# A minibinder for a bacterial DUF1572 domain-containing protein

Target sequence: MNAGHVFLEDARAQFKKYKNMAERAMAQVSDEDLFREATESGNSMAIIAKHMAGNMCSRWTDFLTTDGEKETRNRDDEFEMEPNWSRKDVLAYWETGWERLFEAVNPLMPSDLARTVTIRGEDHLVLVAISRQLTHYASHVGQIILLARSFTGKDWESLSIPRGQSEEFNAQYWGSRKASRPDFQA

Starting binder sequence: MSDFDLDNLSEEEEIDFLMMLMLRPKLVLYFSAQGVKSDEDYEKEFIAYMKKNGYSEKIIKLAKKFFKSL

The predicted pose of the binder on its target:
Amino acid sequence: MNAGHVFLEDARAQFKKYKNMAERAMAQVSDEDLFREATESGNSMAIIAKHMAGNMCSRWTDFLTTDGEKETRNRDDEFEMEPNWSRKDVLAYWETGWERLFEAVNPLMPSDLARTVTIRGEDHLVLVAISRQLTHYASHVGQIILLARSFTGKDWESLSIPRGQSEEFNAQYWGSRKASRPDFQA
Amino acid sequence: MSDFDLDNLSEEEEIDFLMMLMLRPKLVLYFSAQGVKSDEDYEKEFIAYMKKNGYSEKIIKLAKKFFKSL
């Protein structure tokens, strides 16, 4: 099995897992709590989701051919909630962001991983750009989970997602070498 | 940033590097969901994981460069 193929399959599975986990976390809270800021300087889950979608639209639209920081992006605006947005509005923008991401990532081939893209004019290997965004979104999904769990308390239903093919392959391919790998449940 | 030197990796080292990149976001998710907020704390915990799980010092050194470039 080509190592680049394994990386791409795993990256796609991780993105899907993060989307699912964030959605399941946000689904456990009331609309009021979705927009609730836990501290004066803290972001609500709605703001975190809005920020992630704005980032995705910037990074992933025309991913291989344009800079990952689009001129039309207003990052500061991502941390201010739109007047009169409901949960539905947040989730619609969220879906738009993920749509751009999967349109970019799903057709990638292993040979694309060594190509270069720019983000704010700085060169990145496609491989590194994908890993950067996986880590960025993982951090934010963890923040959403933490908030959702704190608001839900004892009624929290722990998150799990079915293993994908790439996770099964990883267990078989690397199991004898890295037997103690963590599986995330939150 | 494009200052990774991947040309000097053996086939086995390249696989370990890719495995590290696949695992890093999973560990960041776990630590973030536990309330860890600092990039430095994420790096420390991830390096400790790599040492415990038998990653070579060469790959750990490369991972440290990768953390600094992000």
């Amino acid at each position: 099995m080509n190592a680049g193929h394994v990386f791409l399959e795993d990256a796609r599975a991780q993105f899907k897992k993060y989307k699912n986990m964030a959605e399941r976390a946000m689904a456990q809270v009331s609309d009021e709590d979705l927009f609730r800021e836990a501290t004066e300087s803290g972001n609500s889950m709605a703001i975190i989701a809005k920020h992630m979608a704005g980032n995705m639209c910037s990074r992933w639209t025309d991913f291989l051919t344009t800079d990952g920081e689009k001129e039309t992006r207003n990052r500061d605006d991502e941390f201010e909630m739109e007047p009169n947005w409901s949960r539905k509005d947040v989730l619609a923008y969220w879906e738009t962001g993920w749509e751009r991401l999967f349109e970019a990532v799903n057709p990638l081939m292993p040979s694309d991983l060594a190509r270069t893209v720019t983000i704010r004019g700085e060169d990145h290997l496609v491989l590194v750009a994908i890993s950067r965004q996986l880590t960025h979104y993982a951090s934010h999904v963890g923040q959403i989970i933490l908030l959702a769990r704190s608001f839900t308390g004892k009624d929290w239903e722990s998150l799990s997602i079915p293993r994908g093919q790439s996770e099964e392959f990883n267990a078989q391919y690397w199991g004898s070498r890295k037997a103690s790998r963590p599986d995330f449940q939150a | 940033m494009s200052d990774f030197d991947l040309d000097n990796l053996s086939e086995e080292e390249e696989i370990d590097f890719l495995m590290m990149l696949m695992l890093r976001p999973k560990l960041v998710l776990y630590f973030s969901a536990q309330g860890v907020k600092s990039d430095e704390d994420y790096e420390k915990e991830f390096i400790a994981y790599m040492k415990k799980n038998g990653y070579s010092e060469k790959i750990i050194k490369l991972a440290k460069k990768f953390f600094k470039s992000l």

All structures and binding outcomes described here come from computation, not measurement.

## The middle of the first helix

What does M22->E do in the binder's first helix? It is predicted to impair binding. Methionine rests against the target's F7 and D10. Glutamate gains a hydrogen bond to W174 and a salt bridge to R181, but it leaves F7 and brings its negative charge close to D10, which probably outweighs those gains.

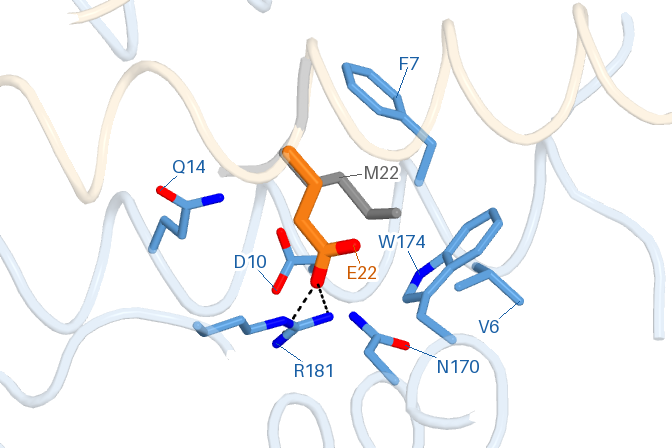
M22->E near the target's F7, D10, W174 and R181, with the old side chain gray, the new one orange and target residues blue. These views use one predicted model apiece and draw its polar contacts as dashes; a bond that most other predictions lack is treated as absent in the text.

How does the neighbouring pair L21->Y/M22->N fare? It ranks far lower than the parent, the best design so far. Tyrosine keeps leucine's contacts with the target's F7, L127 and S131, and asparagine adds a hydrogen bond to D10. Yet the binder shifts, and its R24 leaves the target's T135. The new shapes may fit poorly, though neither can be blamed alone.

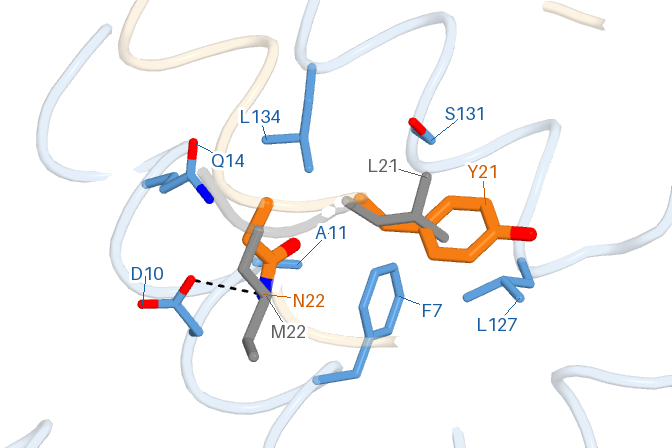
L21->Y/M22->N beside the target's F7, D10, L127 and S131.

And R24->M, in the same helix? This substitution is expected to enhance affinity, and it enters the parent. Arginine lies against the target's T135, which methionine only grazes, while the binder's K37 gains a salt bridge to the target's E40. A neutral side chain may be easier to accommodate here, but the local contacts do not explain the gain.

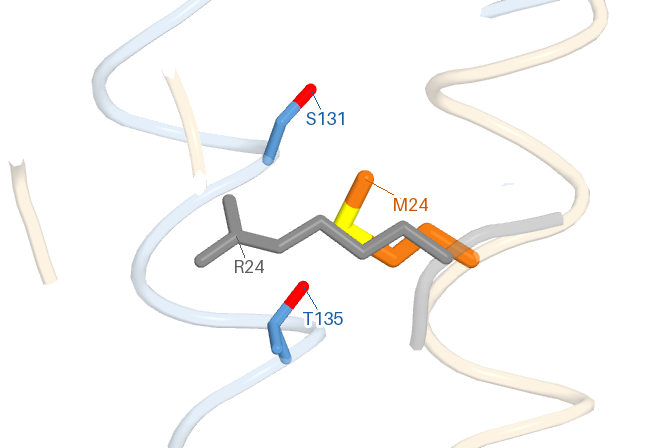
R24->M with the target's S131 and T135.

What follows from E11->M/P25->R, both in the first helix? The pair is predicted to bind much worse. E11 has no lasting target contact, whereas P25 sits against the target's L134. The variant cannot be placed on the target with confidence, so crowding by a long, charged arginine is only a possible explanation.

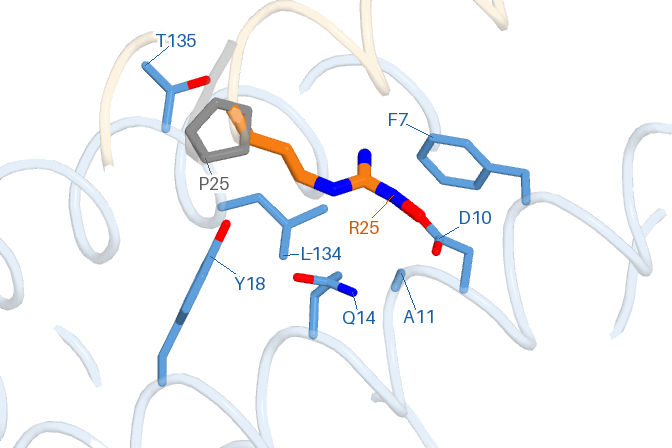
P25->R near the target's Q14, Y18, L134 and T135.

## The first and third helices

What happens with D16->N/F66->K, in the first and third helices respectively? The design ranks lower. Position 16 makes no stable contact with either side chain. F66 covers the target's V128, S131 and R132, while lysine hydrogen-bonds to S131 and T135 but leaves V128 and R132. Polar bonds may be a poor exchange for that nonpolar cover, especially with the target's positive R132 nearby.

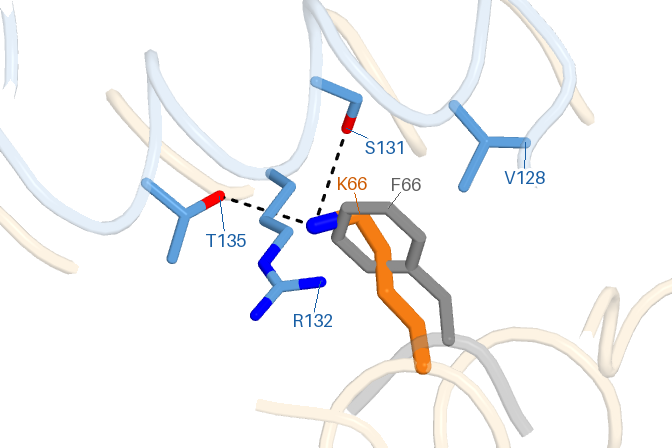
F66->K among the target's V128, S131, R132 and T135.

Back in the first helix, what of P25->W/K26->S? Together they are expected to reduce affinity sharply. Tryptophan reaches beyond the target's L134 to F7, Q14, S131 and T135. Serine hydrogen-bonds to R181 but gives up lysine's salt bridge with D10. More contact need not mean a better fit: the large ring, the lost charge pair or both could be responsible.

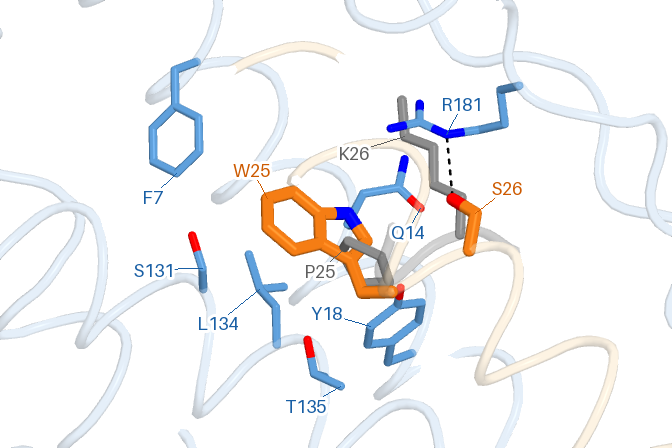
P25->W/K26->S with the target's F7, Q14, L134, T135 and R181.

How do the first and third helices respond to L21->I/F66->Y? These substitutions are predicted to be very harmful. Isoleucine trades the target's S131 for F7 while keeping L127. Tyrosine hydrogen-bonds to S131 but loses V128 and R132. Both changes look conservative, which suggests that this patch is sensitive to side-chain branching, an added hydroxyl, or both.

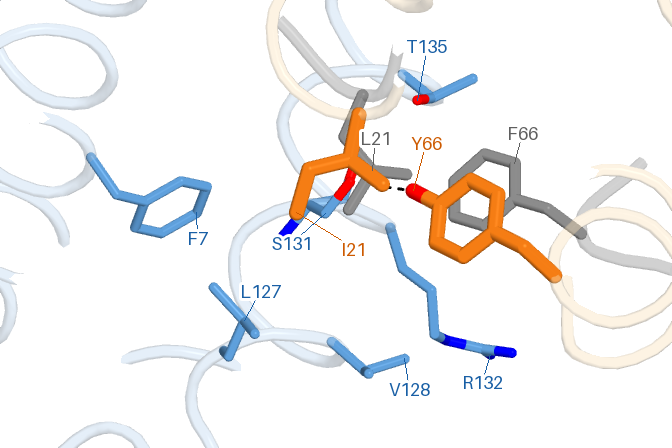
L21->I/F66->Y beside the target's F7, L127, V128, S131 and R132.

What about E11->L/L21->N, both in the first helix? The variant ranks far below the parent. Position 11 stays clear of the target, while N21 forms a hydrogen bond to the target's S131 and loses L127. The missing hydrophobic contact is a plausible cause. Since the tyrosine and isoleucine variants also rank much lower, leucine's particular shape may matter, although each came with a second substitution.

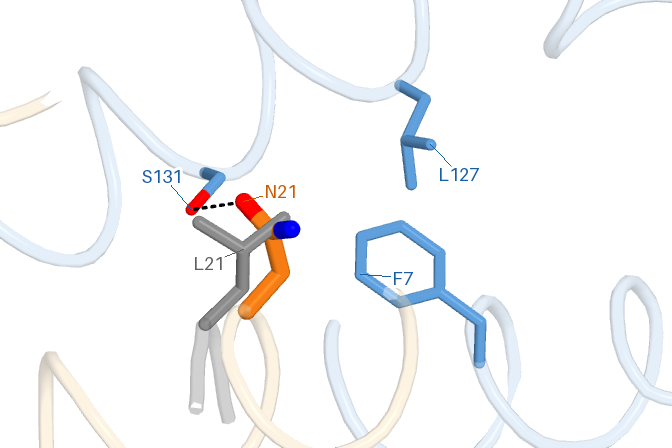
L21->N near the target's F7, L127 and S131.

Where does M22->Y/K26->M, one helical turn apart, leave the design? It is predicted to bind worse. Tyrosine retains the target's D10 but loses methionine's contacts with F7 and F169 and its backbone hydrogen bond to Q14. M26 only brushes Q14 and Y18 and cannot form a salt bridge with D10. Either loss could account for the result.

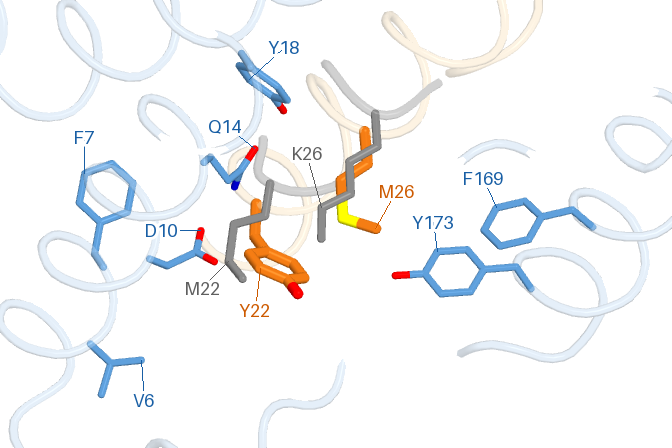
M22->Y/K26->M with the target's F7, D10, Q14, Y18 and F169.

## The flanks of the first helix

What does the charge reversal E12->K do near the start of the first helix? The ranking is essentially unchanged, and the parent stays. The binder shifts somewhat, but neither side chain holds a steady contact with the target, which may be why the charge matters little.

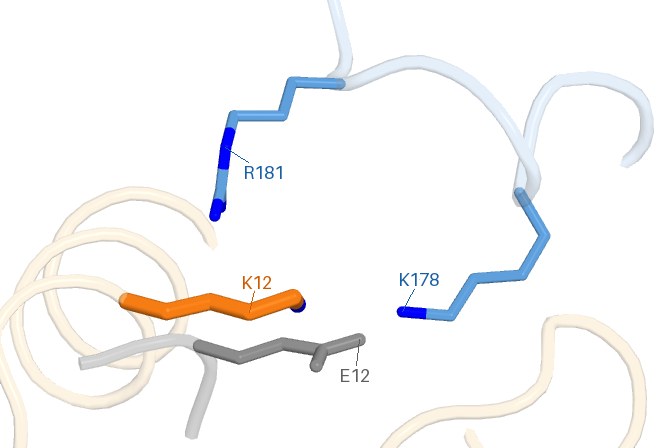
E12->K with the target's K178 and R181.

How about M19->K/Y42->Q, in the first and second helices? The pair is predicted to improve binding and is carried forward. Position 19 moves from the target's F169 and Y173 to F184, and glutamine preserves tyrosine's hydrogen bond to S139. The binder's M24 also settles against the target's T135. Lysine's long chain can lie along an aromatic ring while its charge stays in water, but the credit cannot be divided between the substitutions.

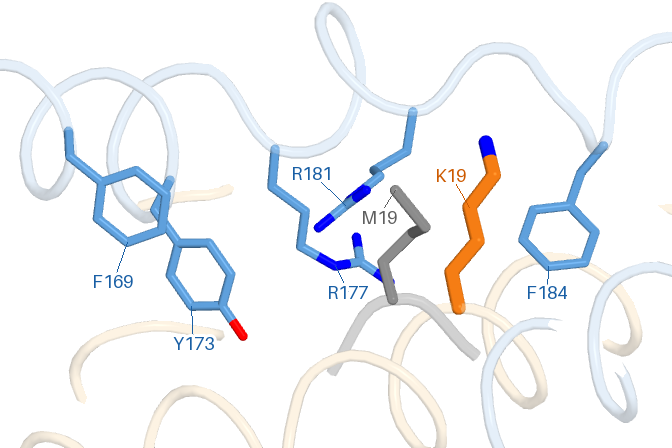
M19->K near the target's F169, Y173 and F184.

What comes of L6->T/L27->M, in the opening loop and first helix? They are predicted to be harmless but bring no gain, so neither is kept. Threonine loosens leucine's contact with the target's L125, and M27 just reaches F184. Elsewhere, the binder's F17 and L18 gain contacts while M24 and P25 lose some, perhaps balancing out.

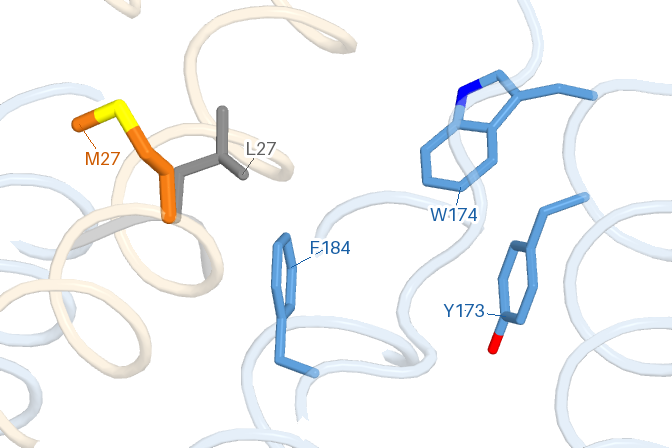
L27->M with the target's Y173, W174 and F184.

And S32->A/K37->T, late in the first helix and in the following loop? This design ranks higher and becomes the parent. Alanine gives up serine's hydrogen bonds to the target backbone at S139 and Q143 but stays against S139 and G142. Threonine exchanges the salt bridge with the target's E40 for contact with Q143, and the binder's K19 gains a hydrogen bond to the backbone of the target's W174. Close fit may count for more here than the lost polar bonds, and alanine also favors a helix.

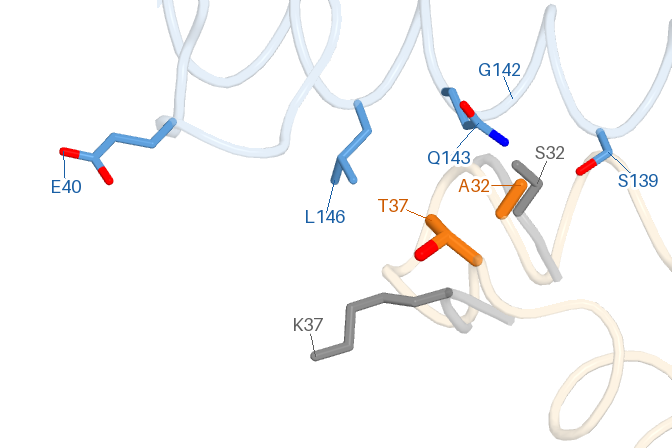
S32->A/K37->T among the target's E40, S139, G142 and Q143.

## The second helix and its neighbours

What is the effect of N53->Q in the second helix? Predicted binding hardly changes, and the parent stands. Asparagine skims the target's R177 and K178, while the longer glutamine meets A179. This looks like an exchange of minor contacts at the rim.

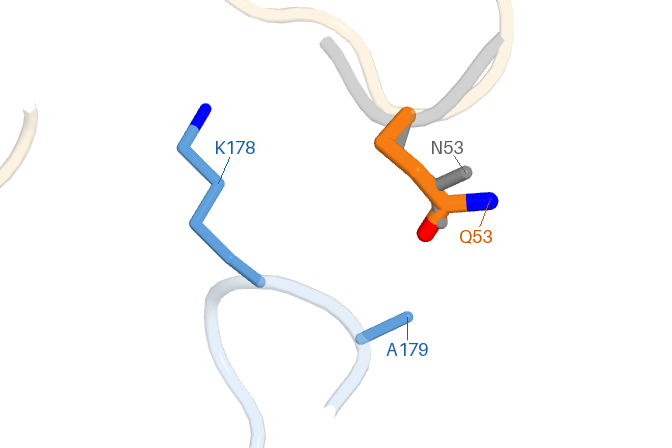
N53->Q beside the target's K178 and A179.

What does V28->D do in the first helix? It is predicted to impair binding severely. Valine nestles against the target's T135 and S139, which aspartate scarcely reaches, and the binder's K19 loses its hydrogen bond to the target's W174. Although threonine and serine are polar, the site probably offers too little compensation for taking a charge out of water.

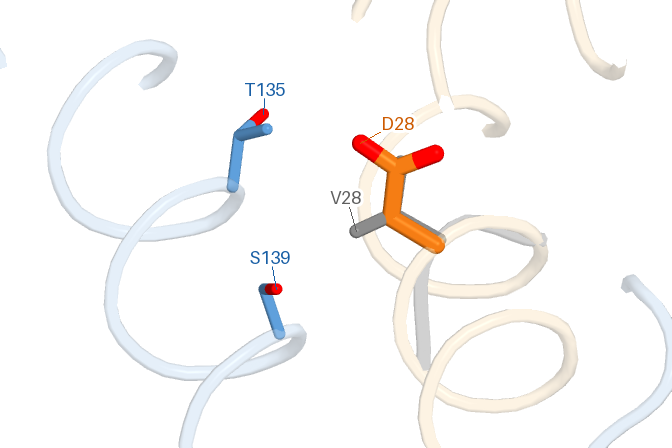
V28->D with the target's T135 and S139.

How does Y30->H/F66->L, in the first and third helices, compare? It ranks about level with the parent and is not adopted. Histidine keeps tyrosine's contact with the target's F184. Leucine retains only R132, but the binder's L21 and L70 pick up the target's F7 and T135, respectively. Set beside the lysine and tyrosine variants, this suggests that being nonpolar matters more at position 66 than having a ring.

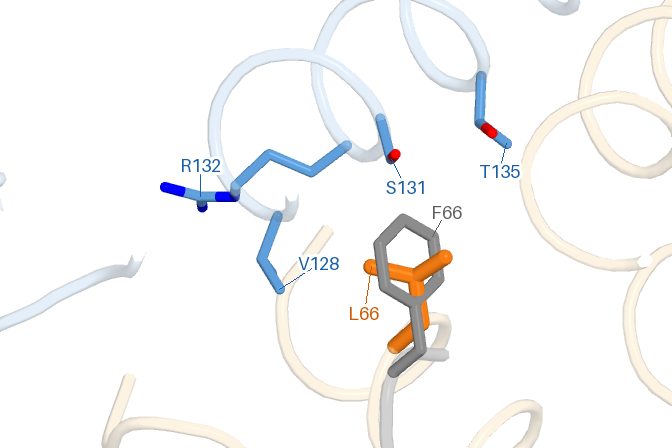
F66->L near the target's V128, S131, R132 and T135.

What about L29->A/S69->I, in those same helices? The pair is expected to leave affinity much as it is, and the parent remains. Alanine keeps the target's A138 but loses Y18, M21 and V141. Position 69 keeps its backbone hydrogen bond to R132, and the binder's L70 gains the target's T135. The contacts do not clearly explain why so much lost packing costs so little.

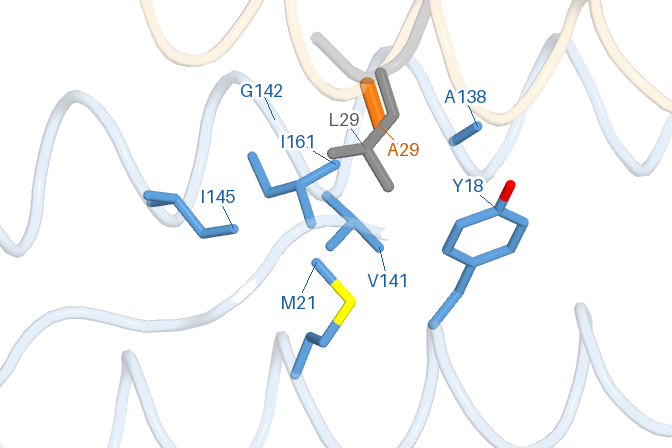
L29->A with the target's Y18, M21, A138 and V141.

And Y49->W in the second helix? It is predicted to be neither helpful nor harmful, and is not kept. Tyrosine makes only glancing contact with the target's K178 and tryptophan makes no consistent contact, so there seems to be little at stake.

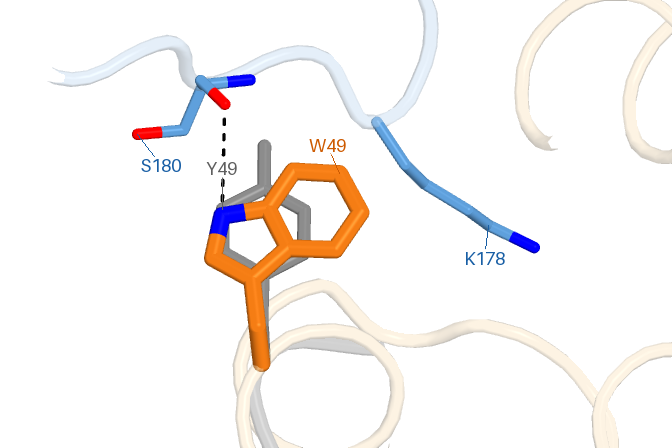
Y49->W with the target's K178 and S180.

## The whole interface

The best design carries M19->K/R24->M/S32->A/K37->T/Y42->Q. It is predicted to bind far better than the starting design, with a confidently modelled interface.

Final binder sequence: MSDFDLDNLSEEEEIDFLKMLMLMPKLVLYFAAQGVTSDEDQEKEFIAYMKKNGYSEKIIKLAKKFFKSL

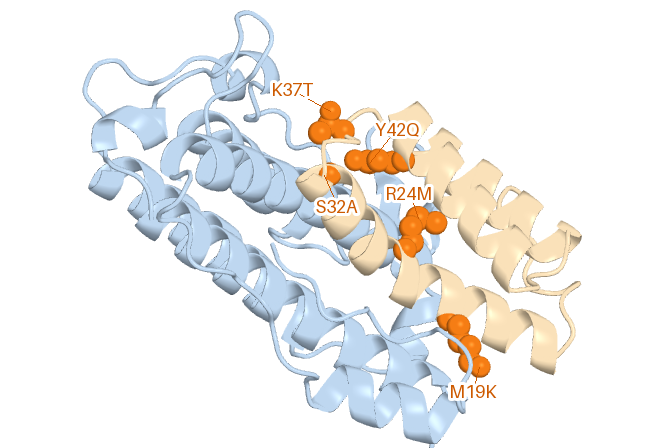
The final complex, with the target pale blue, the binder pale orange and side chains that differ from the start as orange spheres.

What does this target want from a binder? The predictions favor a first helix with closely fitting nonpolar side chains: L21 against the target's L127 and S131, M22 against F7, compact P25 against L134, and V28 against T135 and S139. The binder's K26 supplies a positive partner for the target's D10, and phenylalanine or leucine at position 66 lies against the target's R132. Methionine is favored over arginine at position 24, while K19 with Q42, and A32 with T37, are favored as pairs. Binder positions 12, 49 and 53 appear tolerant.

The predictions argue most directly against negative charge at binder positions 22 and 28. Paired trials also caution against bulk at 25, replacing L21 or K26, and polar groups at 66, even when the substitution brings a new hydrogen bond.